Student: What surface of the target does this binder cover?

Tutor: The target is a YajQ family cyclic di-GMP-binding protein, and the binder, an antibody Fv, covers a helical face with acidic and hydrophobic side chains, plus neighbouring loops and strands. All structures and outcomes here are computed, with nothing measured experimentally.

Student: The target sequence is: MDMPSFDVVSELDKHEVTNAVENAVKELDRRYDLKGKGSFEFKEKELTVNLTAEAEFQLEAMIDILKLALVKRKIDVQCLEVKDAFASGKVMKQEATLKEGIDKELAKKIVAHIK

The starting binder, numbered sequentially along each chain, is: VH: QVQLVQSGAEVKKPGSSVKVSCKASGGDIGFHALSWVRQAPGQGLEWMGWIILSSGNTNYAQKFQGRVIITADESSNTAYMELNSLKSEDTAVYYCAKLASPSSSSSKKSTGRGLDIWGQGTMVTVSS VL: DIVLTQTPLSLPVSLGDQASISCRSSQSLFSGYGFTYLHWYLQKPGQSPKLLIYKISNRASGVPDRFSGSGSGTDFTLKISRVEAEDLGVYFCSQTTTSQTTTFGAGTKLELK

Each round is compared with the parent sequence, the best so far. How would binding shift with heavy-chain T111S and light-chain Y37R?

Tutor: It is predicted to strengthen, so both carry forward. Light-chain Tyr37 hydrogen-bonds to target Asp64; arginine forms salt bridges with both Asp64 and Glu60, plausibly suiting this acidic patch. Heavy-chain Ser111 hydrogen-bonds to Glu60, which threonine only grazes. The pose also shifts, so credit is hard to assign.

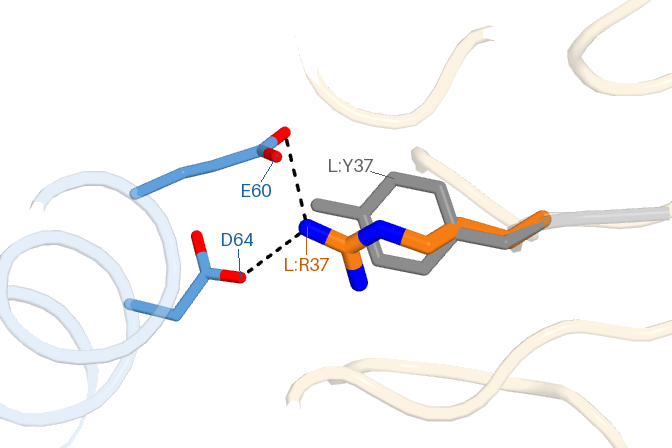
Light-chain Y37R by target Glu60 and Asp64, with the old binder overlaid on the new pose (old side chain gray, new orange, target blue). Dashes in these pictures mark polar contacts in a single prediction; some don't hold up in repeat predictions, and the text doesn't count them.

Student: Does the variant with heavy-chain H32Q and light-chain S99A bind less well than the parent sequence?

Tutor: No, it is predicted to bind better, and both swaps stay. The contacts don't explain why: heavy-chain position 32 still brushes target Glu56, and light-chain position 99 still rests against target Asp33.

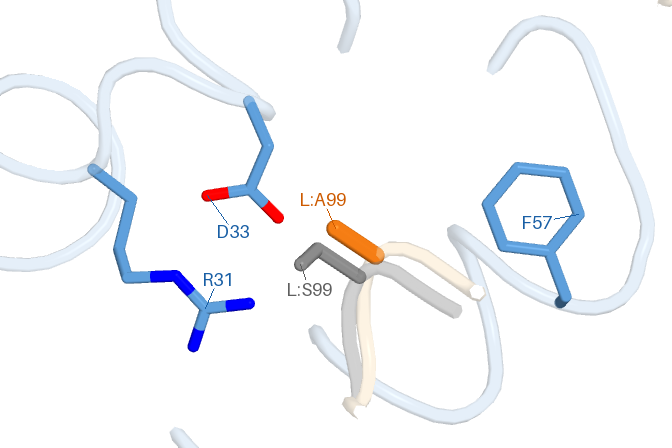
Light-chain S99A with target Arg31, Asp33 and Phe57.

Student: Do heavy-chain F31L and light-chain Y33D improve recognition?

Tutor: No, predicted recognition worsens sharply. Leucine keeps heavy-chain Phe31's backbone bond to target Glu56 and its contact with Lys90, Val91 and Met92, but loses Ala87. Light-chain Tyr33 lies against target Lys67, Leu68, Val71 and Val77; aspartate abandons that largely hydrophobic patch and sits near Asp64, probably repelling it.

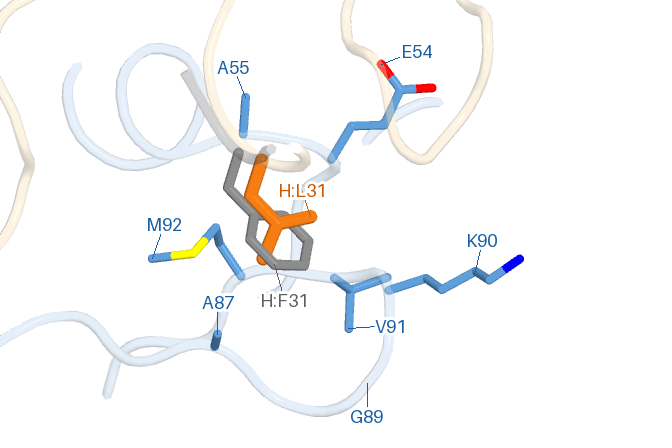
Heavy-chain F31L with target Ala87, Lys90, Val91 and Met92.

Student: With heavy-chain N57D and light-chain A99S, is binding tighter?

Tutor: No, it is modelled as weaker. Heavy-chain Asp57 gains a salt bridge to target Lys37, but replaces asparagine's hydrogen bond to Glu54 with a like-charge encounter, which may outweigh it. The restored light-chain serine still touches target Asp33, while light-chain Tyr33 loses target Leu68.

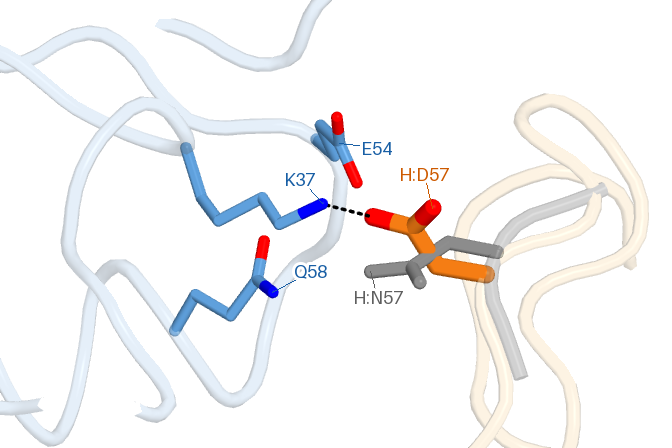
Heavy-chain N57D with target Lys37 and Glu54.

Student: Does the variant with heavy-chain W50L and S101K hold on more tightly?

Tutor: Seemingly not; its predicted grip loosens greatly. Heavy-chain Trp50 presses against target Phe57, whereas the smaller leucine makes no lasting contact. Heavy-chain Lys101 leans on target Glu56 more than serine does, but without a salt bridge.

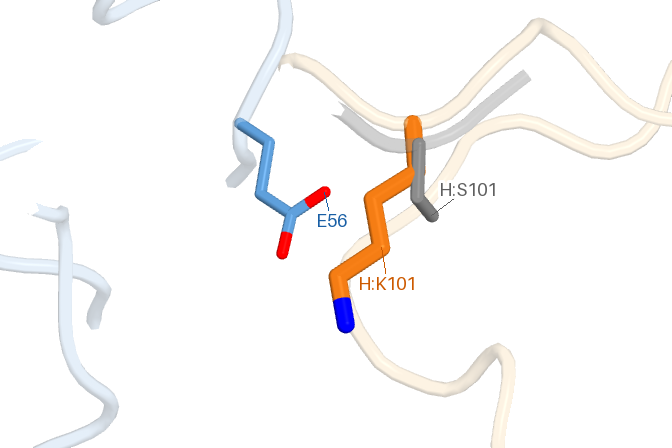
Heavy-chain S101K with target Glu56.

Student: What do heavy-chain P102H and light-chain Y33Q do to complex formation?

Tutor: It is predicted to be disfavoured. Heavy-chain His102 trades proline's contact with target Glu56 for a hydrogen bond from its own backbone. Light-chain Gln33 bonds to target Asp64's backbone but, like aspartate earlier, leaves the hydrophobic patch, suggesting tyrosine's ring matters.

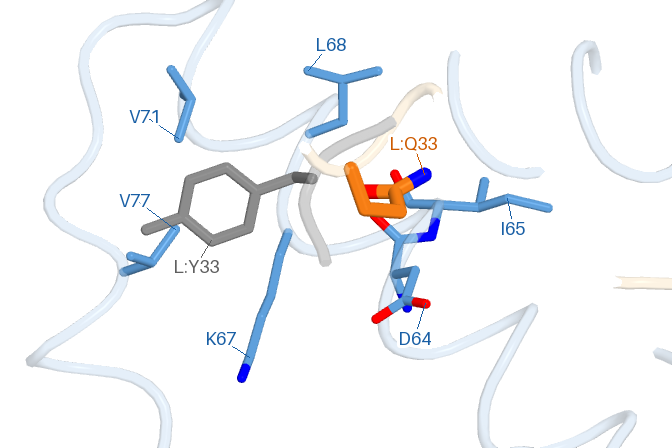
Light-chain Y33Q with target Asp64, Lys67, Leu68, Val71 and Val77.

Student: How would binding respond to heavy-chain L99F and light-chain T98K?

Tutor: It would likely weaken considerably. Heavy-chain Leu99 touches target Phe57, and phenylalanine loses that contact. Light-chain Thr98 hydrogen-bonds to target Arg31 and touches Ala61; lysine merely skims Arg31 and Asp33, perhaps too long or repelled by the arginine.

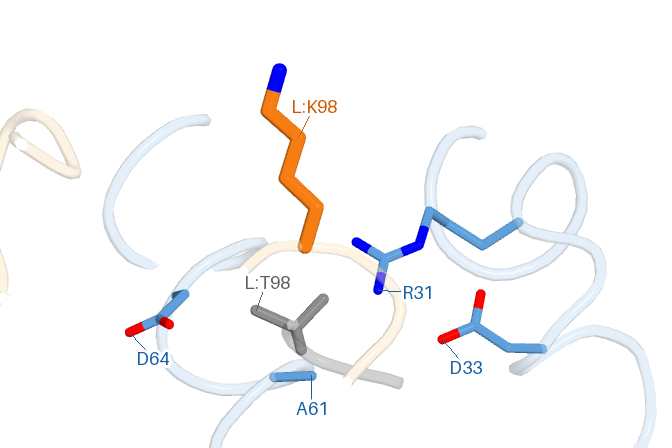
Light-chain T98K with target Arg31, Asp33, Ala61 and Asp64.

Student: Does the heavy-chain S54D and S55G variant bind less well?

Tutor: Yes, far less well by prediction. In the parent sequence, heavy-chain Ser54 lightly meets target Glu54 and Lys90, and heavy-chain Ser55 rests on that glutamate. The variant cannot be placed reliably, so charge repulsion or a loosened loop are only guesses.

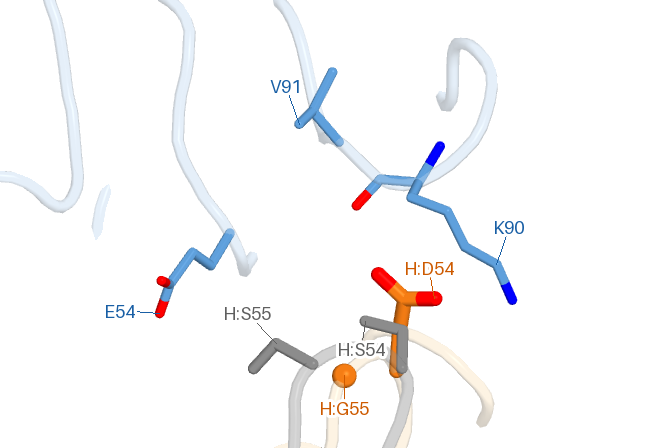
Heavy-chain S54D and S55G with target Glu54, Lys90 and Val91.

Student: Is recognition improved by heavy-chain W50L with S104R?

Tutor: No, it is computed to be much worse. Heavy-chain Leu50 again misses target Phe57, and heavy-chain Arg104 loses serine's faint touch on target Asp84. Two large drops sharing W50L implicate the missing tryptophan, though neither isolates it.

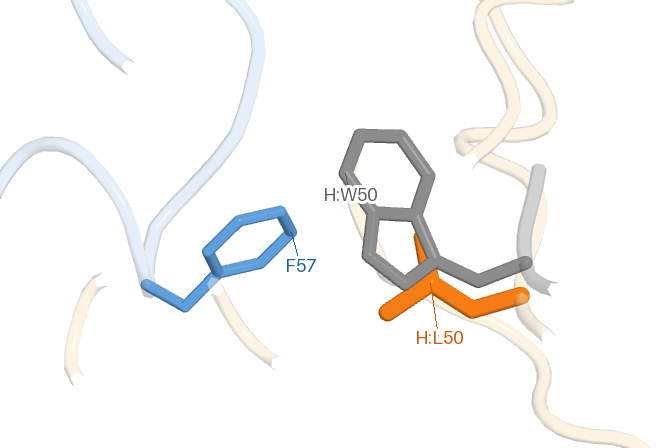
Heavy-chain W50L with target Phe57.

Student: Do heavy-chain S54W and light-chain T98W give tighter binding?

Tutor: No, far weaker binding is expected. Heavy-chain Trp54 settles against target Lys90, but heavy-chain Ile52, Ser55 and Asn57 lose their close fit to target Glu54. Light-chain Trp98 touches target Arg31, Leu34 and Ala61 without threonine's hydrogen bond. The bulk may disturb nearby contacts.

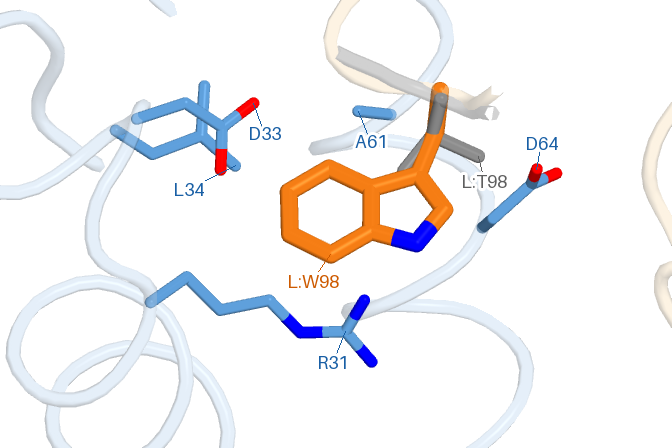
Light-chain T98W with target Arg31, Leu34 and Ala61.

Student: Does the heavy-chain S101I and S111G variant grip more firmly?

Tutor: Seemingly not; its predicted grip stays similar, and the parent sequence stands. Heavy-chain Ile101, like serine, hardly meets target Glu56, while heavy-chain Gly111 bonds to target Glu60 through its backbone. Neither serine side chain looks essential.

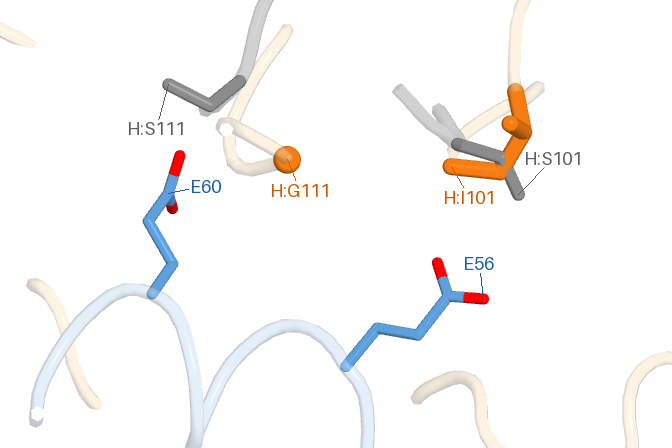
Heavy-chain S101I and S111G with target Glu56 and Glu60.

Student: What is the outlook for the complex with heavy-chain N57S and light-chain T98N?

Tutor: Its formation is predicted to be favoured, and both swaps carry forward. Heavy-chain Ser57 keeps the hydrogen bond to target Glu54 and adds another to Lys37. Light-chain Asn98 retains target Arg31 and Ala61 while also bonding to Asp64. Compact, neutral polar groups seem suited to these mixed charges.

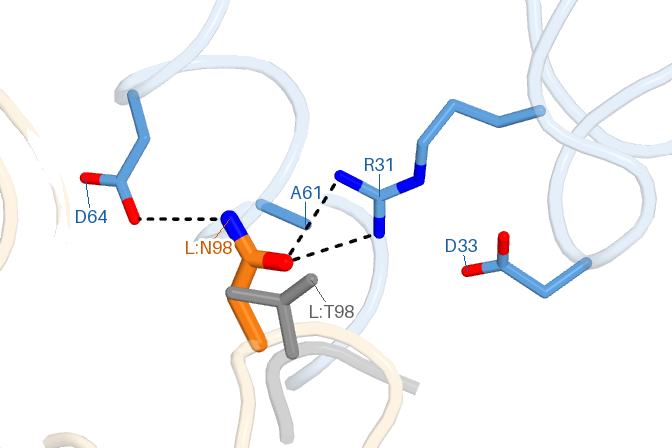
Light-chain T98N with target Arg31, Ala61 and Asp64.

Student: How would binding shift with heavy-chain P102Y and light-chain Q100E?

Tutor: It would likely weaken. Heavy-chain Tyr102 reaches beyond proline's contact with target Glu56 to Leu59, Glu60, Ala85 and Gln94. However, light-chain Glu100 gives up glutamine's contact with target Phe57 and approaches the like-charged Asp33, while light-chain Asn98 loses its hydrogen bonds. Those losses may dominate.

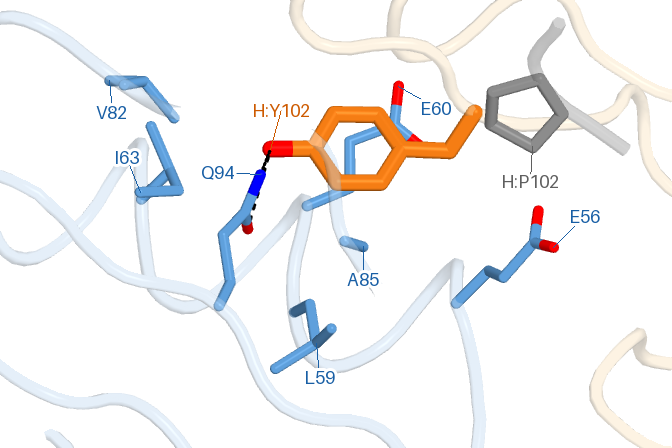
Heavy-chain P102Y with target Glu56, Leu59, Glu60, Ala85 and Gln94.

Student: Does the heavy-chain I52H and S111F variant bind less well?

Tutor: Yes, predicted binding is much poorer. In the parent sequence, heavy-chain Ile52 fits against target Ala55 and Phe57, and heavy-chain Ser111 bonds to target Glu60. No dependable arrangement emerges for the variant, so disruption at either site is conjecture.

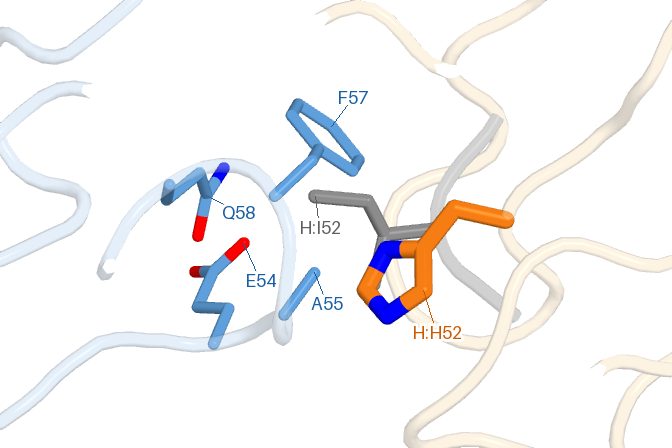
Heavy-chain I52H with target Ala55 and Phe57.

Student: Do heavy-chain P102S and light-chain G34T improve recognition?

Tutor: Yes, predicted recognition improves, and both are kept. Light-chain Thr34 rests against target Asp64, which glycine scarcely reaches. Heavy-chain Ser102 bonds to target Glu56 through its backbone, which has the amide hydrogen proline lacks. Histidine and tyrosine make that bond too, so it cannot alone explain the outcome.

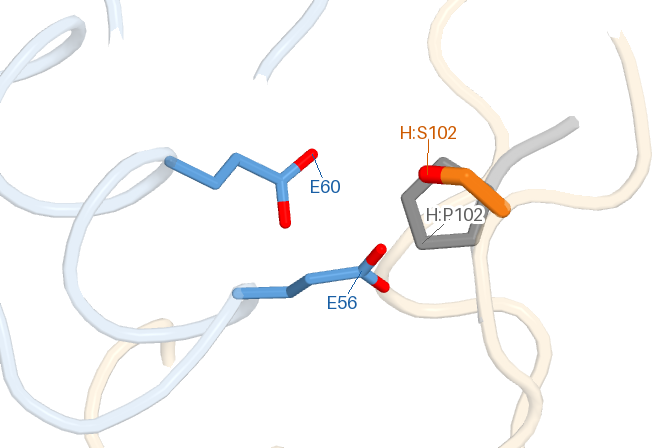
Heavy-chain P102S with target Glu56 and Glu60.

Student: Which design is best overall?

Tutor: This latest one, predicted to bind far better than the start, with a confidently modelled interface. It carries heavy-chain H32Q, N57S, P102S and T111S, and light-chain G34T, Y37R, T98N and S99A: VH: QVQLVQSGAEVKKPGSSVKVSCKASGGDIGFQALSWVRQAPGQGLEWMGWIILSSGSTNYAQKFQGRVIITADESSNTAYMELNSLKSEDTAVYYCAKLASSSSSSSKKSSGRGLDIWGQGTMVTVSS VL: DIVLTQTPLSLPVSLGDQASISCRSSQSLFSGYTFTRLHWYLQKPGQSPKLLIYKISNRASGVPDRFSGSGSGTDFTLKISRVEAEDLGVYFCSQTTNAQTTTFGAGTKLELK

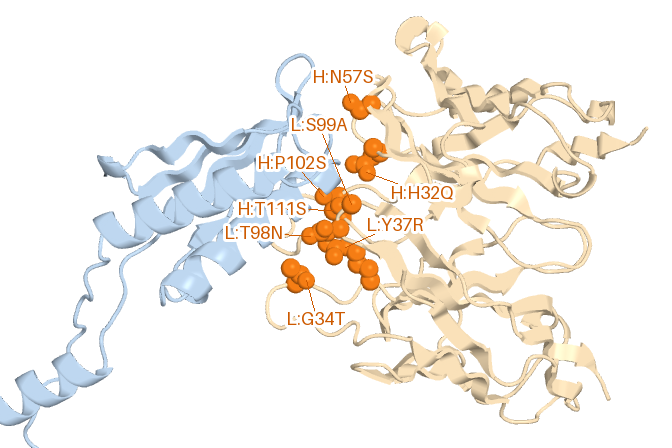
The final complex, target pale blue and binder pale orange, with side chains that differ from the start as orange spheres.

Student: So what does this target want?

Tutor: The swaps come in pairs, so single positions remain inferences. The predictions favour surrounding target Phe57 with hydrophobic heavy-chain Trp50, Ile52 and Leu99, alongside light-chain Gln100. They favour aromatics on the flanks: heavy-chain Phe31 by target Val91 and Met92, and light-chain Tyr33 by target Leu68 and Val71.

For the acidic helix, they favour positive light-chain Arg37, with small residues at light-chain 34 and heavy-chain 102 and 111. Among mixed charges, they favour neutral hydrogen bonders such as heavy-chain Ser57 and light-chain Asn98. Avoid acidic side chains near target Asp33, Glu54 or Asp64, long or bulky ones at light-chain 98, and anything that opens up the enclosure around target Phe57.